Biochemist: The target is a bacterial SAM-dependent chlorinase/fluorinase: MKKTIIITLTTDFATDLYAGQMKGVILSINPEARIIDLTHKIKNYNVLEGAFFISQVCPTFPSRTIHLVVVDPGVGSDRRAVIICTEKYYYIGPDNGIFHFIIEKEKIRQVAQITTESFSNSSFTFQGRDIFAPVAAYLSLGRRMEEFGQLIDKKLLEKLTVPEECILYIDEFGNIITSIKKEFSLGERLTVRYGRKKVEATFARTFSQVKEGDYVVLKGSSGYLEVDRNKASAAAALGARVGEKIHICKASS

The starting minibinder has 63 residues: SKADDKAFRFIHARFFRVFFNQKNPKKAIKDLKKIIKELKKIDHPQAPFLISMSENLLKKYES

Predicted structure:
Amino acid sequence: MKKTIIITLTTDFATDLYAGQMKGVILSINPEARIIDLTHKIKNYNVLEGAFFISQVCPTFPSRTIHLVVVDPGVGSDRRAVIICTEKYYYIGPDNGIFHFIIEKEKIRQVAQITTESFSNSSFTFQGRDIFAPVAAYLSLGRRMEEFGQLIDKKLLEKLTVPEECILYIDEFGNIITSIKKEFSLGERLTVRYGRKKVEATFARTFSQVKEGDYVVLKGSSGYLEVDRNKASAAAALGARVGEKIHICKASS
Amino acid sequence: SKADDKAFRFIHARFFRVFFNQKNPKKAIKDLKKIIKELKKIDHPQAPFLISMSENLLKKYES
């Protein structure tokens, strides 16, 4: 009995062109693959954003899902290309810190470094189409990860330096997801500090519990604190960037 | 066609076997030349890309 294997696709591509080419290659190798786009809007200069995103979305998929992640800052290719086999999933992509939270949260069984040295000119430009997509497709057909490169120690996987109390993610509405897990009481007045900026916020369940334009701090489903604004962008108002420090404390009267 | 789709899948698998198991340069050259010839005989939207990849890899072995 054939199993339908899901291949998810997460990229930093500015257009649909390269993602479309990757899908075309996958389906040319495995016409029965089920390809699911997670996002193509990861900014390539901020790997931390992508690392957080996949850590929140990828675990919601069925076991044996192949997570294809091509978030690769626009400079160079000195980093490894890897296949990571965890207890539930395969992850395929550049070893540039994108798997930072996966390494922390999932039990890794095996890691392979994908052989890429033979593509000097075109490989650096189109590794998504030429290497990562075919490898994902062959894995979905039951090929073994050892066929695509040498097994390596999982300790070699690249990690990010994540500042204590920092911005992990900014969503399309300008809401700021932080790494902060502090506990506060509903209705409590808080101070949010970002660089030289200082704003007051209310700790609430939803942003609708404050006036339009006001800041709210709420606890997301992952346990991290979020800084939102009712009907406005918190990130735009603060000039927030992923990876920068942010502090939340009880307000001083 | 379905025949060209099937042919492409077999050719692609052979290319990737050469790419990932590059232990015998003379055999790789022979296989790549045959792969290129076979790709030129089919009508498949991915064939031009795989021909380019095969030609680049062949140049590596021949230089």

Where does it sit?

Structural biologist: Its helices 1 and 3 cover target helices bearing Ile29, Pro134 and Tyr138, plus the loop from Thr115 to Phe119. All structures and binding effects here come from calculation rather than experiment. Each mutant is built on, and compared with, the running best.

Biochemist: What do R9M and F19L do in helix 1?

Structural biologist: Arg9 lies against target Ser28, Ile29 and Pro31, and Phe19 against the loop and Ile131. The pair is predicted to weaken binding. No reliable pose emerges, so the cause is unclear.

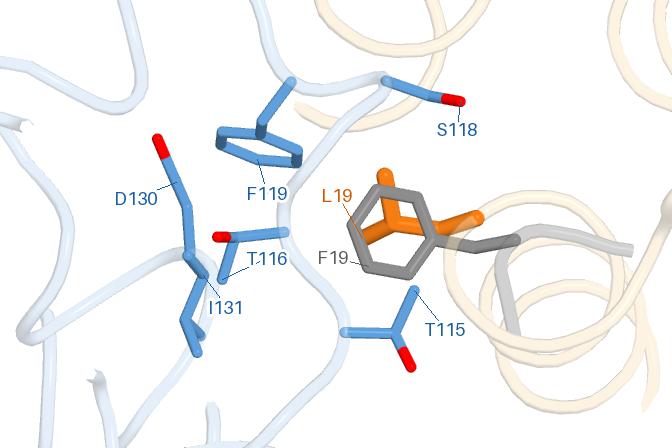
F19L near target Phe119 and Ile131, with the old side chain gray, the new one orange and target residues blue. Throughout, dashed lines are the polar contacts of just the one model drawn; the discussion ignores those that don't recur across predictions.

Biochemist: And N56V with L57Y, in helix 3?

Structural biologist: Asn56 has no steady partner, and Leu57 grazes target Ser118. This is a predicted loss, with a placement too uncertain to explain it.

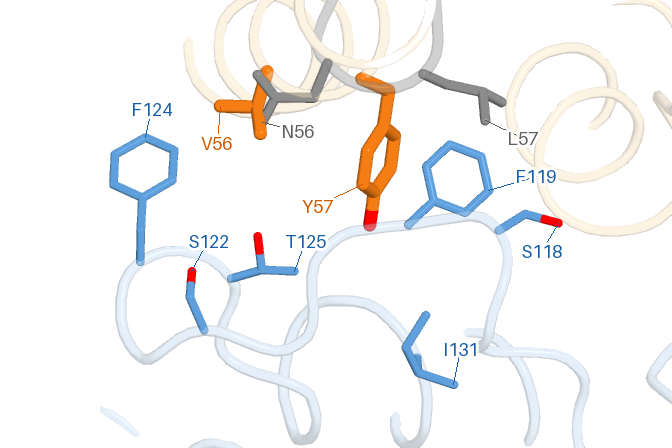
N56V and L57Y near target Ser118, Phe119 and Ser122.

Biochemist: What about R9K and H12S?

Structural biologist: Arg9 touches the target's Ile29 patch; His12 contacts Ile29 and Pro134 and hydrogen-bonds to Tyr138. The calculation disfavors the mutant and cannot place it confidently. Serine may be too short to replace histidine, though either mutation could be responsible.

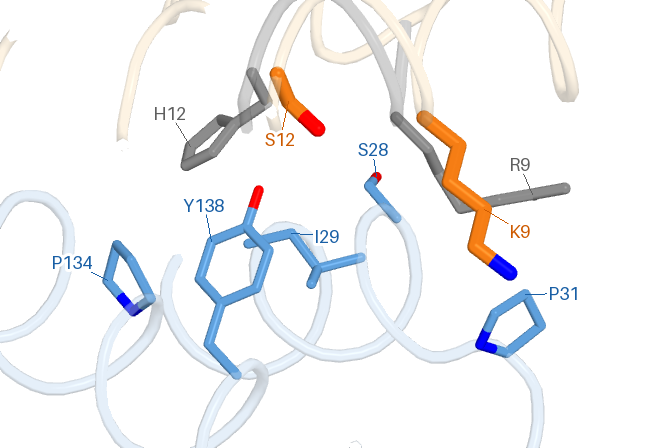
R9K and H12S near target Ile29, Pro134 and Tyr138.

Biochemist: F19Y with N21K?

Structural biologist: Phe19 meets target Thr115, Ser118, Phe119 and Ile131, while Asn21 has no stable contact. The result is a predicted gain and becomes the running best. Tyr19 hydrogen-bonds to the Thr115 backbone, and Lys21 brushes target Glu147. The hydroxyl probably anchors the ring to the loop.

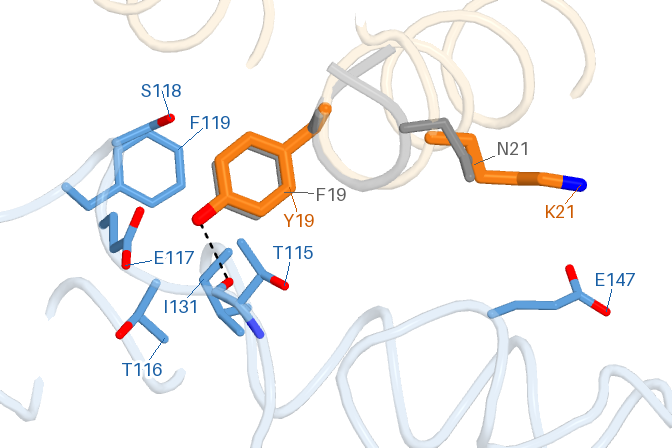
F19Y and N21K with target Thr115, Ile131 and Glu147.

Biochemist: How about K60N and Y61R?

Structural biologist: Lys60 rests on target Ser118, and Tyr61 has no consistent partner. These mutations are predicted to strengthen binding and carry forward. Asn60 bonds to the Ser118 backbone and touches Phe119, while Arg61 forms a salt bridge with target Glu117. Both plausibly fasten helix 3 to the loop.

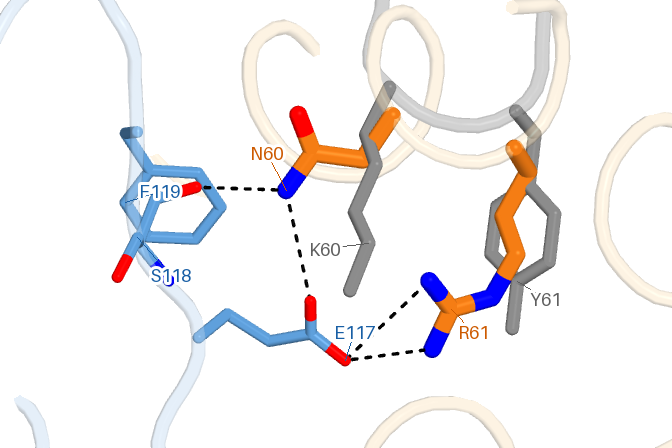
K60N and Y61R with target Glu117, Ser118 and Phe119.

Biochemist: F8I and Y19F?

Structural biologist: Phe8 contacts target Ser28, and Tyr19 now bonds to the backbone at Thr115 and Glu117. A large loss is predicted, without a dependable pose. Phenylalanine cannot make those bonds, but the mutation at position 8 may also matter.

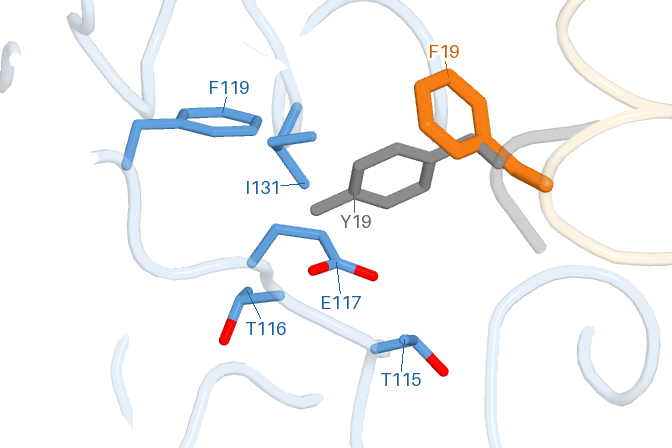
Y19F laid onto the earlier pose, near target Thr115 and Glu117.

Biochemist: What happens with F16V and F20E?

Structural biologist: Phe16 sits against target Pro134, Tyr138 and Phe148; Phe20 against Ile114, Thr115, Glu147 and Phe148. The pair is predicted to impair binding severely. The pose is unresolved, but shrinking one side chain and putting an acid near Glu147 probably suits this largely hydrophobic patch poorly.

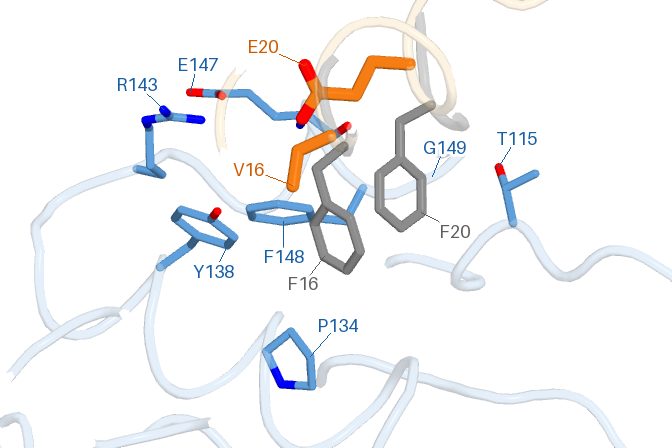
F16V and F20E laid onto the earlier pose, near target Tyr138, Glu147 and Phe148.

Biochemist: And M53L with N60K?

Structural biologist: Met53 touches target Asp130, and Asn60 holds Ser118 and Phe119. The calculation favors this mutant, making it the running best. Leu53 adds contact with Phe119, while Lys60 keeps the backbone bond and pairs with Glu117. A second positive charge likely suits that acid.

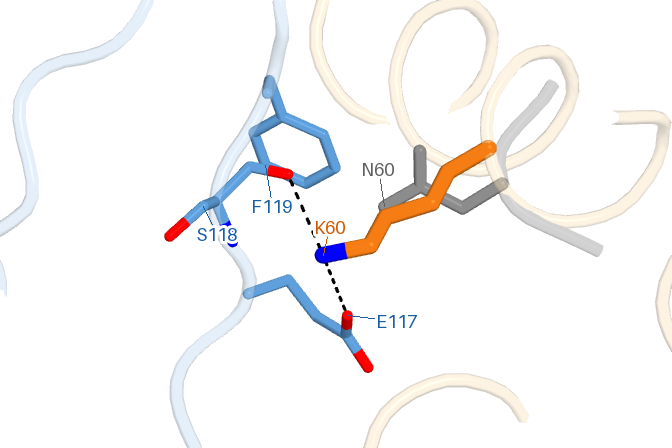
N60K with target Glu117, Ser118 and Phe119.

Biochemist: H12W and K60T?

Structural biologist: His12 bonds to target Tyr138, and Lys60 to Glu117 and Ser118. This brings a large predicted loss. The binder adopts a different pose, with Trp12 on target Leu38 and Phe61 and Thr60 disengaged. Tryptophan may be too bulky for the original niche, and threonine cannot form the salt bridge.

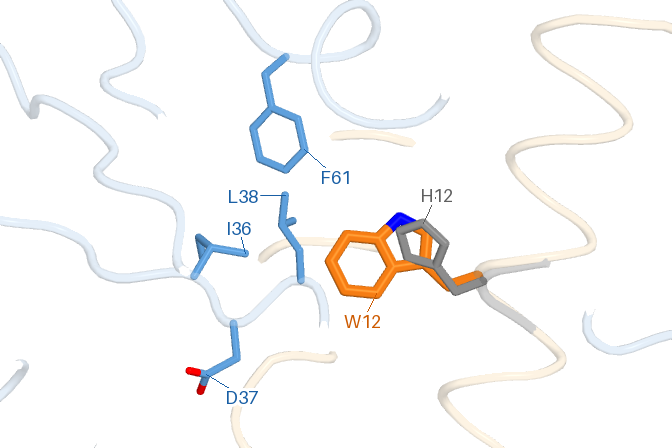
H12W near target Leu38 and Phe61, with the old binder laid onto the new pose.

Biochemist: What of F49L and K60M?

Structural biologist: Phe49 leans on target Arg129, and Lys60 pairs with Glu117. Binding is predicted to weaken. Leu49 still reaches Arg129 and Met60 still touches the loop, but the lysine's salt bridge and backbone bond vanish, which may explain it.

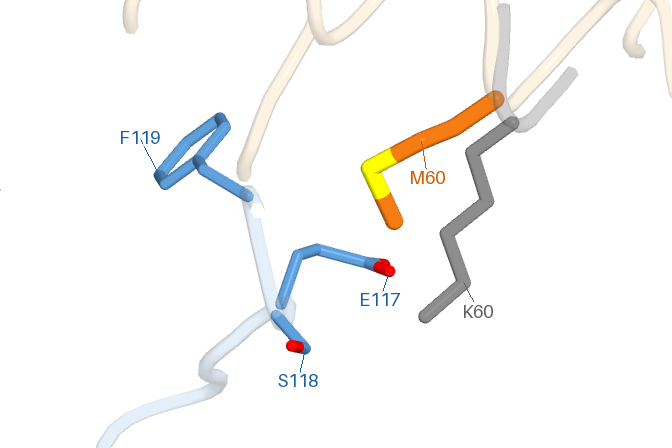
K60M with target Glu117, Ser118 and Phe119.

Biochemist: R17D, F49W and N56L together?

Structural biologist: Arg17 has no steady contact, Phe49 touches target Arg129, and Asn56 touches Phe119. The trio is predicted to improve binding and is kept. Asp17 forms a salt bridge with target Arg143, Trp49 adds Val25 and a hydrogen bond to Asp130, and Leu56 spans Phe119 and Ser122. Binder Lys21 also pairs with Glu147, though near the like-charged Arg143. Charge matching and fuller packing may both contribute.

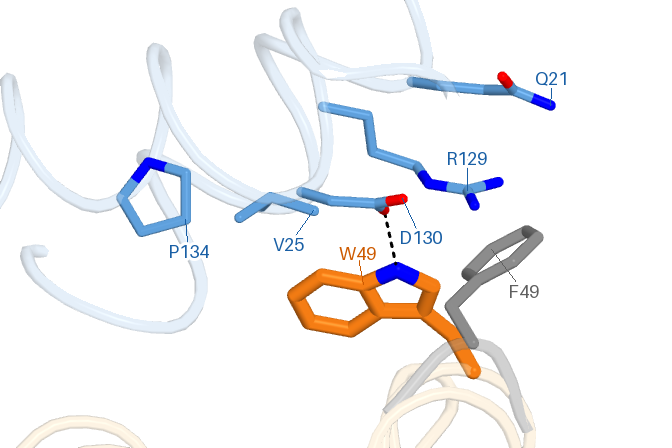
F49W with target Val25, Arg129 and Asp130.

Biochemist: A13L with L56F?

Structural biologist: Ala13 hydrogen-bonds through its backbone to target Tyr138, and Leu56 lies on Phe119 and Ser122. The calculation strongly disfavors the pair. Leu13 adds packing against Tyr138 and Phe56 reaches Thr125, but binder Lys60 loses Glu117. Extra bulk may unsettle the fit.

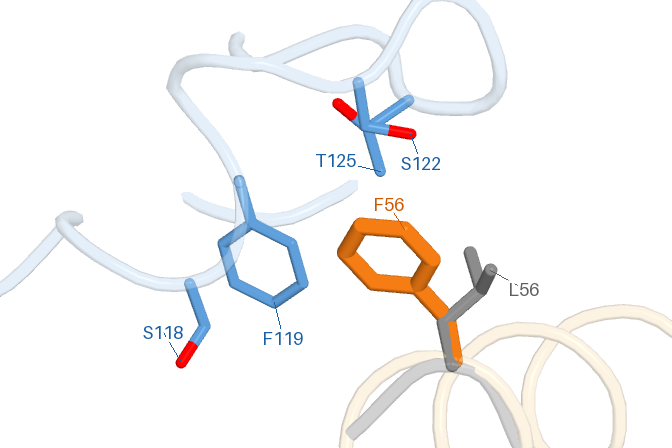
L56F with target Phe119, Ser122 and Thr125.

Biochemist: And Y19F with K21I?

Structural biologist: Tyr19 bonds to the target's Glu117 backbone, and Lys21 pairs with Glu147. The predicted loss is large. Phe19 preserves the ring contacts without the hydrogen bond, and Ile21 only skims Glu147, suggesting that one or both polar links matter.

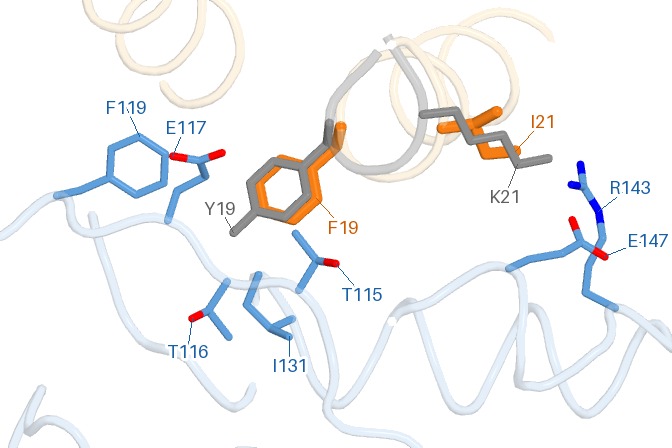
Y19F and K21I with target Glu117, Ile131 and Glu147.

Biochemist: R9H and Y19A?

Structural biologist: Arg9 touches target Ile29, while Tyr19 fits against Thr116, Glu117 and Ile131. These mutations are predicted to weaken binding greatly. His9 bonds to the Ile29 backbone, but Ala19 makes only faint contact with Phe119. Removing the ring probably leaves the loop poorly supported.

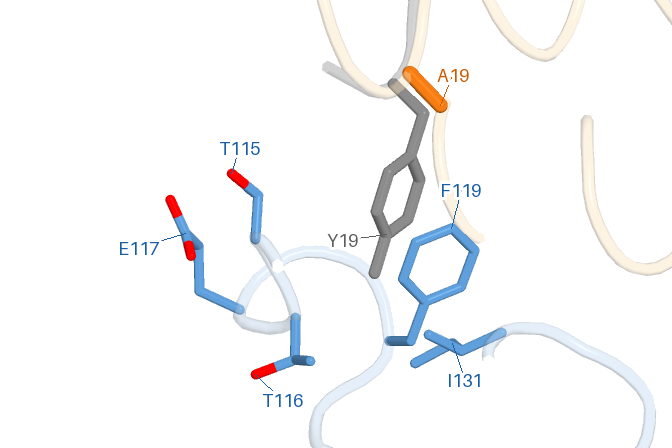
Y19A with target Thr116, Glu117, Phe119 and Ile131.

Biochemist: How do Q46S and L57W fare?

Structural biologist: Gln46 contacts target Val25, and Leu57 contacts Glu117 and Phe119. They are heavily disfavored by the calculation. The pose shifts: Ser46 bonds to target Ser28, Trp57 grazes Ser118, and binder Tyr19 loses loop contacts. Tryptophan may not fit where leucine does.

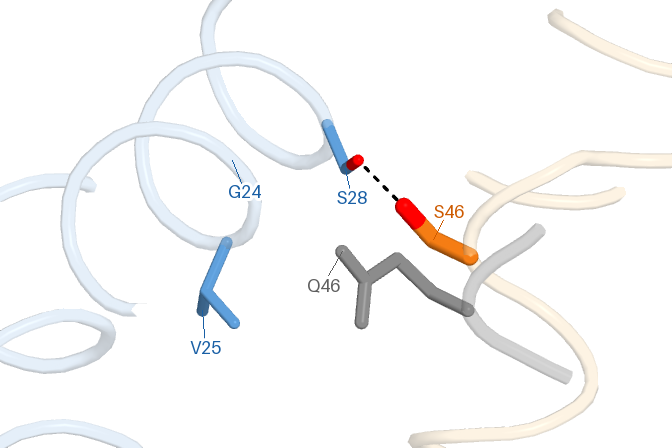
Q46S with target Gly24, Val25 and Ser28.

Biochemist: A13P and R61K?

Structural biologist: Ala13 has its backbone bond to target Tyr138, and Arg61 its salt bridge to Glu117. The pair is predicted to impair binding sharply. Both links disappear, as does binder Trp49's bond to Asp130, although Pro13 touches Tyr138. Proline may distort helix 1, and lysine may lack arginine's reach.

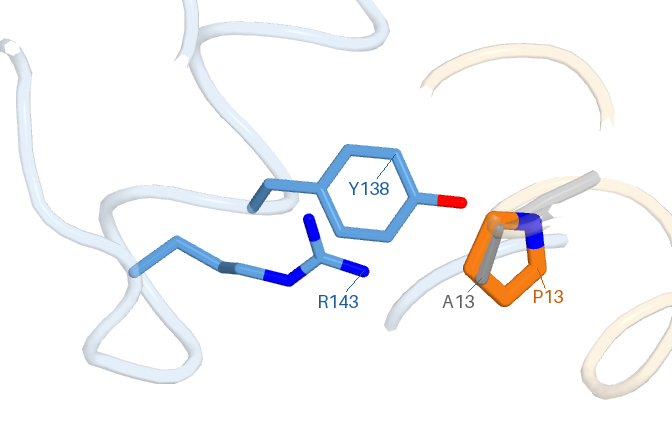
A13P with target Tyr138 and Arg143.

Biochemist: What about F16Y, Y19H and L57T?

Structural biologist: Phe16 nestles among target Pro134, Val135, Tyr138 and Phe148, while Tyr19 and Leu57 hold the loop. This gives a large predicted loss and no trustworthy pose. Added polarity at packing positions could be costly, but the individual effects cannot be separated.

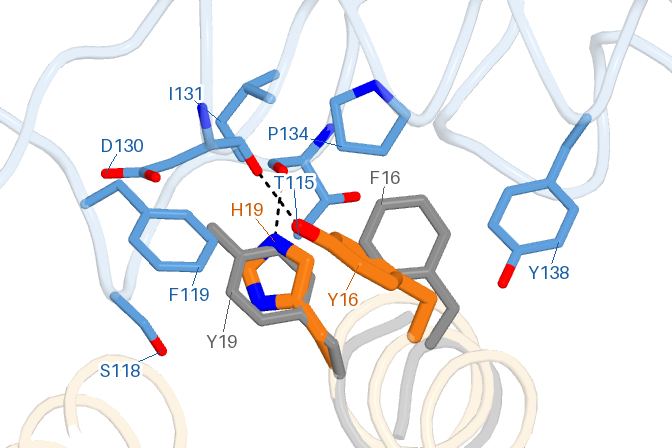
F16Y and Y19H near target Phe119, Ile131, Pro134 and Tyr138.

Biochemist: Which design is best overall?

Structural biologist: The one carrying R17D, F19Y, N21K, F49W, M53L, N56L and Y61R, with Lys60 restored. It shows a large predicted gain over the start and a confidently modelled interface: SKADDKAFRFIHARFFDVYFKQKNPKKAIKDLKKIIKELKKIDHPQAPWLISLSELLLKKRES

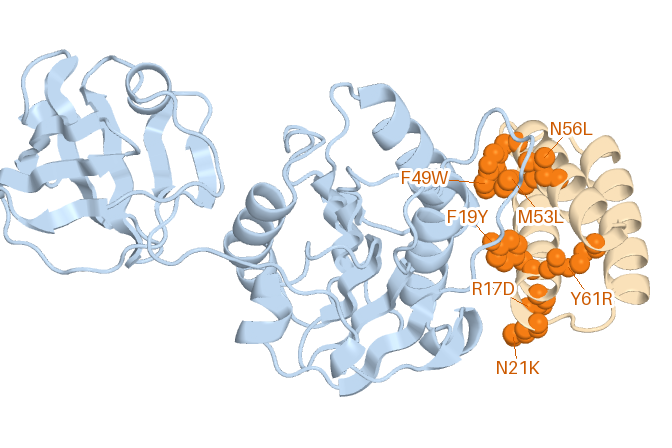
The final complex, with the target pale blue, the binder pale orange and side chains that differ from the start as orange spheres.

Biochemist: So what does this target want from a binder?

Structural biologist: Mutations come in groups here, so individual preferences are inferences. On binder helix 1, the predictions favor His12 and a small Ala13 beside target Tyr138, nonpolar rings at 16 and 20, and tyrosine at 19 to bond to the loop backbone. On helix 3, they favor Trp49 reaching target Asp130 and leucines at 53, 56 and 57. Around that core they favor complementary charges: Asp17 for target Arg143, Lys21 for Glu147, and Lys60 and Arg61 for Glu117.

They disfavor mutants that remove those polar links, add bulk at 12, 13, 56 or 57, put proline at 13, or shrink or add polarity to the rings at 16 and 20.